The target was an AraC-type DNA-binding protein from Pedobacter africanus.

Target sequence: MENYIPPDWKMMNRLQELIEGNFREKHDLQFYCGALGITIRRLNKVTRFYFKKTLYELLQDRIHKEAVFLLSETTMTAKEICYELGVCDPAHFTRSFTLMEGVTPSEFRNVRRKLINNAVST

Starting nanobody, numbered sequentially rather than by an antibody scheme: QVQLQESGGGLVQAGGSLRLSCAASGSIASIDVLGWYRQAPGKQRELVAVIRGTVTAYADSVKGRFTISRDNAKNTVYLQMDSLRPEDTAVYYCNAKKYGFGYYIYWGQGTQVTVSS

Predicted complex (target, then binder):
Amino acid sequence: MENYIPPDWKMMNRLQELIEGNFREKHDLQFYCGALGITIRRLNKVTRFYFKKTLYELLQDRIHKEAVFLLSETTMTAKEICYELGVCDPAHFTRSFTLMEGVTPSEFRNVRRKLINNAVST
Amino acid sequence: QVQLQESGGGLVQAGGSLRLSCAASGSIASIDVLGWYRQAPGKQRELVAVIRGTVTAYADSVKGRFTISRDNAKNTVYLQMDSLRPEDTAVYYCNAKKYGFGYYIYWGQGTQVTVSS
Repeated sequence: MENYIPPDWKMMNRLQELIEGNFREKHDLQFYCGALGITIRRLNKVTRFYFKKTLYELLQDRIHKEAVFLLSETTMTAKEICYELGVCDPAHFTRSFTLMEGVTPSEFRNVRRKLINNAVST
Repeated sequence: QVQLQESGGGLVQAGGSLRLSCAASGSIASIDVLGWYRQAPGKQRELVAVIRGTVTAYADSVKGRFTISRDNAKNTVYLQMDSLRPEDTAVYYCNAKKYGFGYYIYWGQGTQVTVSS
């Protein structure tokens, strides 16, 4: 019995919903593959076609977007952000954030808060 | 996919002005955040200026001296740098961020700015 592969568009919508509902707590790629009934190899083929990224990269992107949100909208420390996102190494978080954003979380927060404040202060 | 190319760098005396341009290969109207970063030799990269829509923000070290702007029709983002100081010497990088299901960050190759005393 061959595995069913749903239409690519519907599968990507479902993946996006799964990531949105689970990214804080479910970091194991097998959770997402299992929920979709598809192998990681086949899933990555579809995600690369539509988004130019693997499942891992899309999951890490969603986690990173939440880190950006928390740095911008709260006073949470790097350690607190790590706990919120289920990533338990603040030093690794800081290094990975800096590589992706080009600046440290502290520097990012400082300027990004100004952008938000300027948006509300005409 | 967006490709960014900076231009307008060079040598300028302290107190002078310089305007950097960053030409994009695609429409910048769909980019969520545009920005300028800089990195001096032996230093960590720092965020200089950002623009989202019409709203801007600046690092404290350049506020009041630098102005970021965008021209969507020309697919170009600018950094006007006035009252330049030797400590502004760095390679300046254009950056674009697009949010969606994925998170996409695009960097230019950089342009050198050298401010002589």

No binding was measured for this work, and all structures and outcomes are computed predictions.

The first trial combined G102A and Y103R in the binder's CDR3. G102 only grazed target L58, D61 and K65. Y103 made backbone hydrogen bonds with target K53 and D61, lay against D61, H64, K65, M100 and E101, and hydrogen-bonded to E101. The pair was predicted to be severely damaging, and the starting design remained the baseline. No reliable binding geometry emerged, so neither change could be singled out.

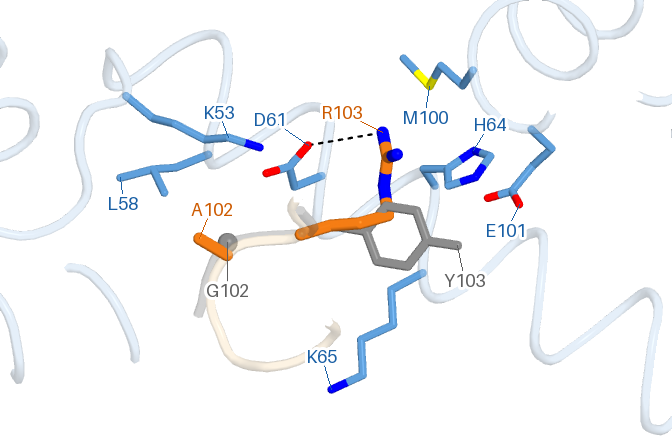
Binder changes Y103R and G102A near target K53, D61, H64, K65 and E101, with old side chains gray, new ones orange and target residues blue. In every panel, a dashed line is a polar contact in that particular model; the text follows the consensus of the predictions, so the two can differ.

The second trial paired V55L in CDR2 with I105V in CDR3. V55 rested against target L115, N118 and A119, and I105 against target M100. Predicted affinity was lower, and both changes were dropped. V105 still reached M100, whereas L55 only brushed L115 and A119. Leucine may have fitted this helical surface less well, although its effect was not isolated.

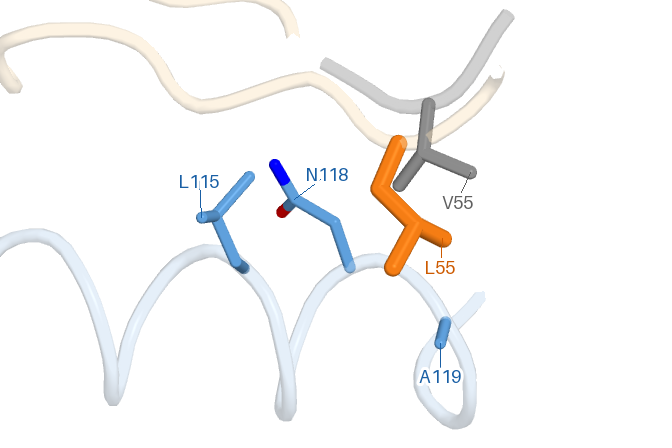
Binder change V55L beside target L115, N118 and A119.

Next came R52E and Y58F, both in CDR2. R52 touched target L115 but sat near the similarly charged target R112, while Y58 made a backbone hydrogen bond with target K114. The combination was computed to be favorable and became the baseline. E52 formed a salt bridge with R112, and F58 kept the backbone bond. Turning repulsion into attraction was the likely benefit, though this trial alone could not separate the changes.

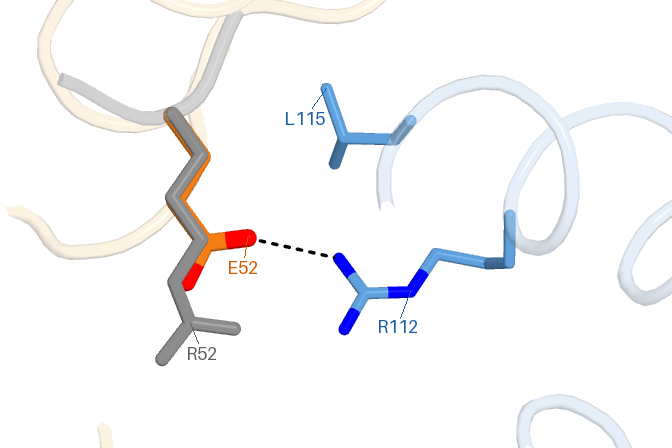
Binder change R52E with target R112 and L115.

The fourth trial introduced A59E in CDR2 and Y104F in CDR3. A59 scarcely reached target K114, while Y104 leaned on target K53 and hydrogen-bonded to the backbone of target F51. The variant had lower predicted affinity and was set aside. E59 remained marginal, and F104 kept the K53 contact without the hydrogen bond. The missing hydroxyl was a plausible cause, but E59 may also have contributed.

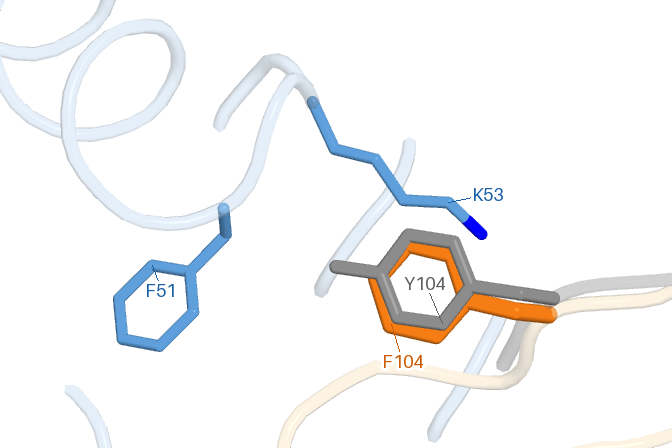
Binder change Y104F beside target F51 and K53.

Y104H, made alone, replaced the same tyrosine and its contacts with target F51 and K53. It was computed to be unfavorable and was not retained. Histidine made only glancing contact with either residue. Nearby, binder G100 lost its backbone hydrogen bond with target K65, and binder Y103 its packing against target K65 and E101. The shorter side chain probably could not span the same distance, loosening the loop.

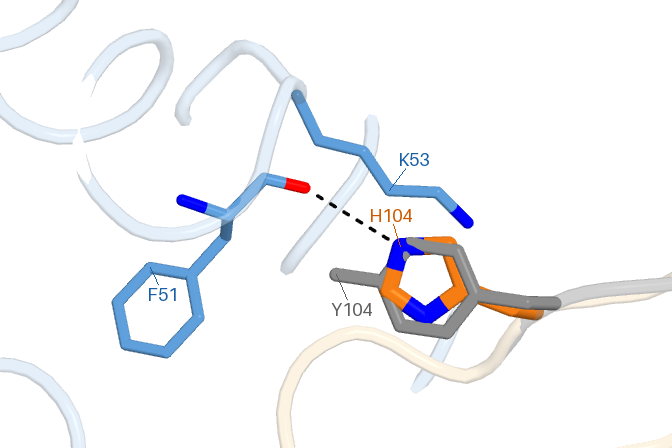
Binder change Y104H with target F51 and K53.

In the sixth trial, A59I in CDR2 accompanied I105W in CDR3. The alanine lay at the fringe of target K114, and the isoleucine contacted target M100. Predicted affinity was far lower, so the baseline stood. Both new residues kept similar contacts, but binder G100 lost its hydrogen bond with target K65, and binder Y103 no longer pressed against that lysine. The bulky tryptophan may have displaced CDR3, although it was not tested alone.

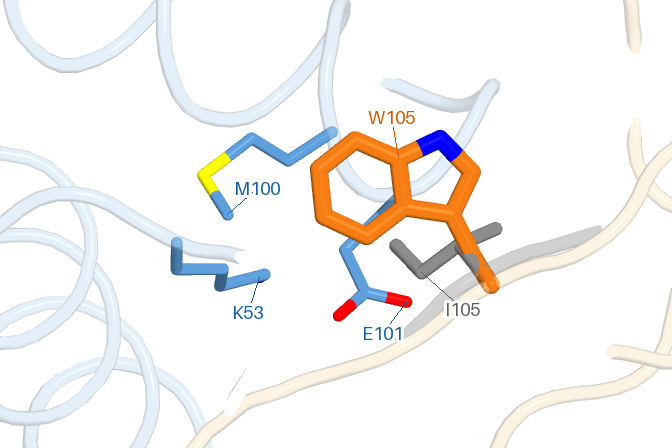
Binder change I105W near target K53, M100 and E101.

I31M altered a CDR1 residue that had no persistent contact with the target. The change was predicted to be advantageous and was carried forward. Methionine made no stable contact either, so the contacts did not explain the gain.

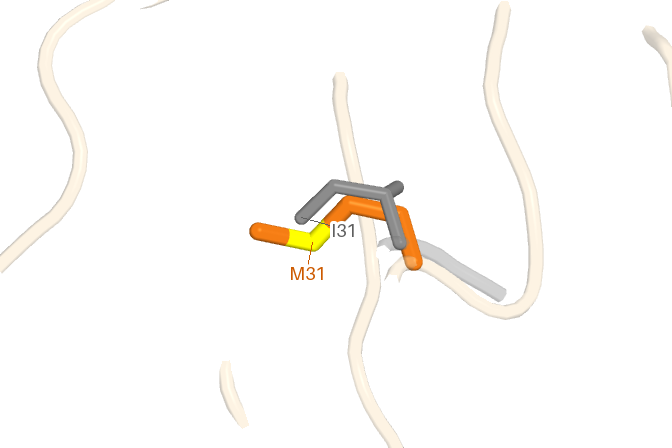
Binder change I31M, with no target residue close enough to draw.

The eighth trial, F58Y, restored the original CDR2 tyrosine at a position whose backbone bonded to target K114. Predicted affinity was essentially unchanged, and the baseline kept F58. The bond persisted, as expected of a main-chain interaction. This indifference to the hydroxyl pointed to R52E as the source of the gain in the third trial.

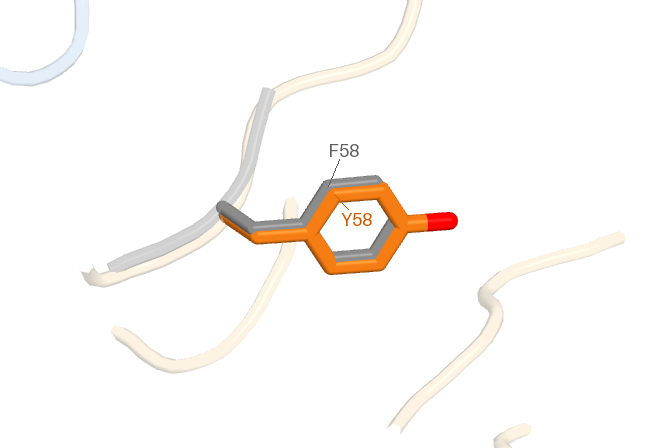
Binder change F58Y, with no target residue near enough to show.

E52N then replaced the CDR2 glutamate that paired with target R112. The computed effect was unfavorable, and E52 stayed. Asparagine touched target L115 but formed no salt bridge. Target R112 now hydrogen-bonded to binder Y99 and lay near the positive charge of binder K97. A neutral amide appeared to be an inadequate substitute for a negative charge here.

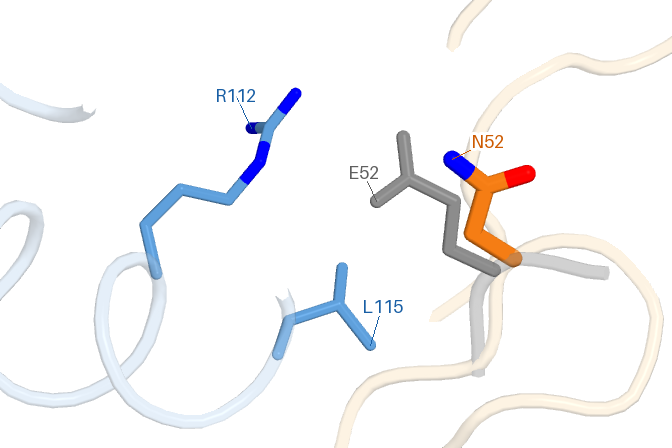
Binder change E52N beside target R112 and L115.

The tenth trial made Y103S in CDR3, where the tyrosine lay against target D61, H64, K65, M100 and E101 and hydrogen-bonded to E101. This was predicted to be highly damaging and was discarded. Serine preserved the backbone bonds with target K53 and D61 and added a hydrogen bond to D61, but packed against D61 alone. Binder G100 and F101 also lost backbone bonds with target K65. A small polar group apparently could not replace the ring's broad surface.

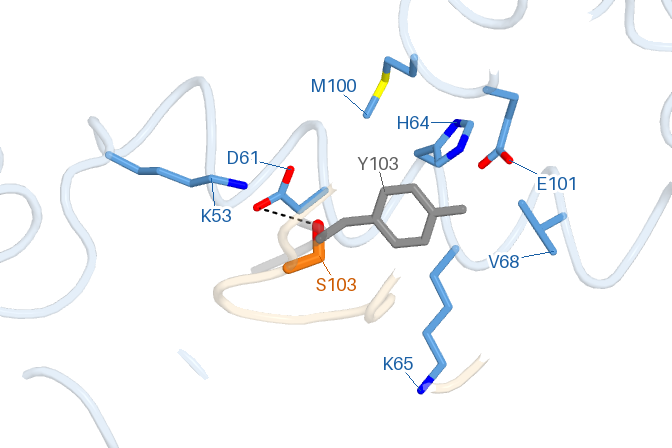
Binder change Y103S among target K53, D61, H64, K65, M100 and E101.

Y99I changed another CDR3 tyrosine, which had no lasting target contact in the baseline. Predicted affinity was higher, and the variant became the new baseline. I99 settled against target K65 and binder E52 gained contact with target L115, although binder F101 lost its backbone bond with K65. The branched hydrophobic side chain probably suited the aliphatic stretch of the lysine.

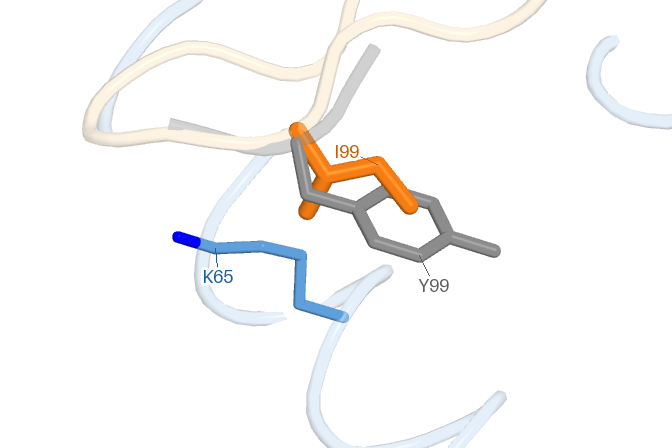
Binder change Y99I next to target K65.

The twelfth trial joined I28L in CDR1 with F58Y in CDR2. I28 did not consistently reach the target, and F58 bonded through its backbone to target K114. The pair was predicted to be tolerated, without clear benefit, and was not adopted. L28 found no steady partner and Y58 kept the bond, consistent with the neutral result.

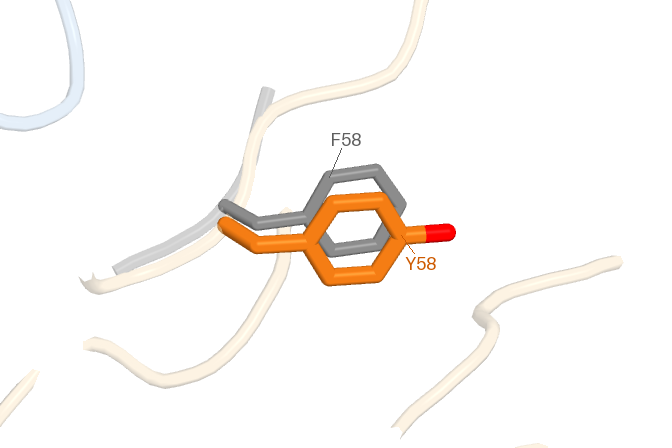
Binder change F58Y, with no target residue within drawing range.

F58Y was then made alone on this baseline, again at the backbone contact with target K114. Its computed effect was neutral, and F58 remained. The hydrogen bond survived once more, suggesting that either aromatic residue served about equally well.

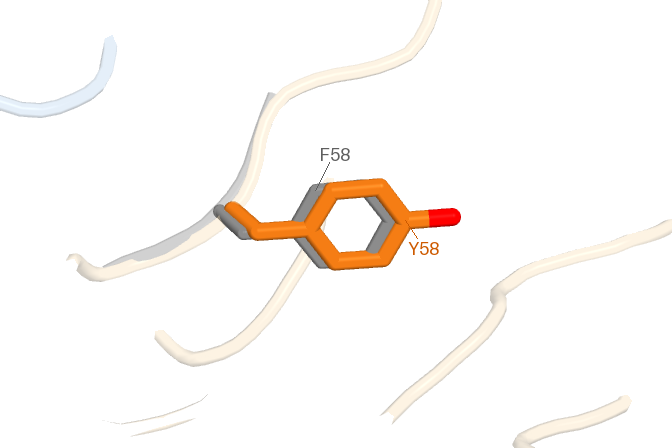
Binder change F58Y, with no target residue close enough to appear.

Y103K returned to the CDR3 tyrosine, which now lay against target D61, H64, K65 and E101 and still hydrogen-bonded to E101. The change was computed to be strongly unfavorable and was rejected. Lysine formed a salt bridge with target E101 and kept the backbone bonds, but its packing narrowed to target D61 and H64. Binder I99 and G100 both lost their hold on target K65. As with serine, a new polar interaction seemed unable to compensate for the missing ring.

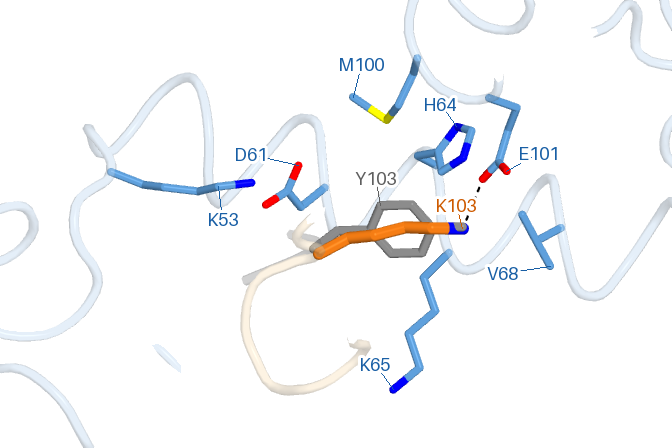
Binder change Y103K among target K53, D61, H64, K65 and E101.

The fifteenth trial combined I99F and F101L in CDR3. I99 contacted target K65, while F101 occupied a largely hydrophobic patch formed by target L15, Q16, I19, F51 and L58. Predicted affinity was lower, and neither change was kept. F99 made no steady contact, like the earlier tyrosine, and L101 no longer reached target L15 or I19. Either loss of packing could have accounted for the decline.

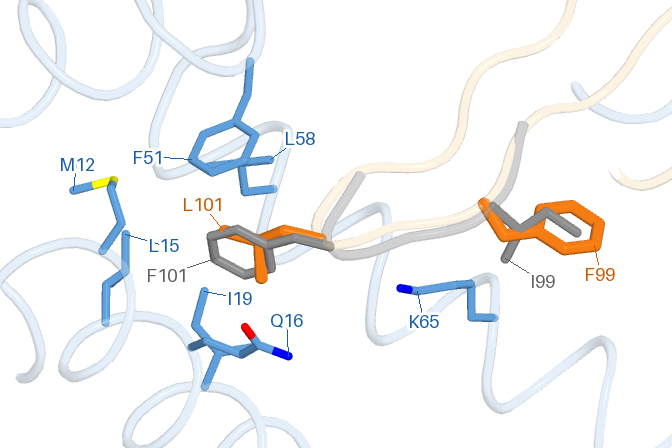
Binder changes F101L and I99F with target L15, Q16, I19, F51, L58 and K65.

F101M changed only the phenylalanine on that patch. It was predicted to be tolerated, with about the same affinity, and the baseline retained F101. Methionine lost target I19 but kept L15, Q16, F51 and L58. Its long, flexible side chain probably covered enough of the surface to make an aromatic ring unnecessary.

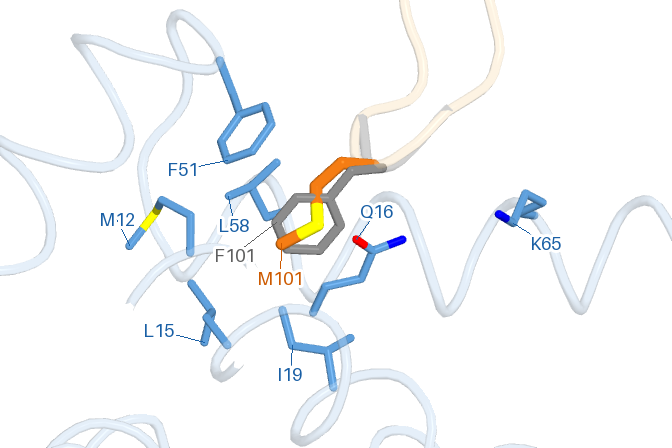
Binder change F101M beside target L15, Q16, I19, F51 and L58.

The best design overall carried I31M, R52E, Y58F and Y99I. Its predicted affinity was far higher than that of the starting nanobody, and its interface was modelled with confidence.

Final sequence: QVQLQESGGGLVQAGGSLRLSCAASGSIASMDVLGWYRQAPGKQRELVAVIEGTVTAFADSVKGRFTISRDNAKNTVYLQMDSLRPEDTAVYYCNAKKIGFGYYIYWGQGTQVTVSS

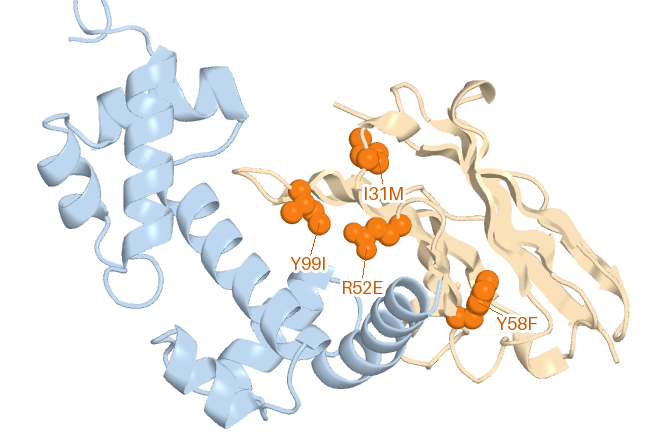
The whole final complex, with the target pale blue, the binder pale orange and side chains that differ from the start as orange spheres.

Taken together, the predictions favored a binder whose CDR3 packed closely around target K65 and the neighboring hydrophobic patch. Within that loop, they preferred tyrosine at 103 for its broad contact, tyrosine at 104 for its reach to the target backbone, isoleucine at 99, and phenylalanine or methionine at 101. In CDR2, which lay along the target helix bearing R112, K114 and L115, they favored glutamate at binder position 52 and accepted either phenylalanine or tyrosine at 58. Methionine at binder position 31 helped for reasons the contacts did not reveal.

The predictions argued most clearly against trading binder Y103 for a small or positively charged residue, even when a new hydrogen bond or salt bridge resulted. They also disfavored histidine at binder position 104 and loss of the negative charge at 52. More tentatively, because the evidence came from paired changes, they favored keeping binder V55, A59 and I105 over bulkier replacements.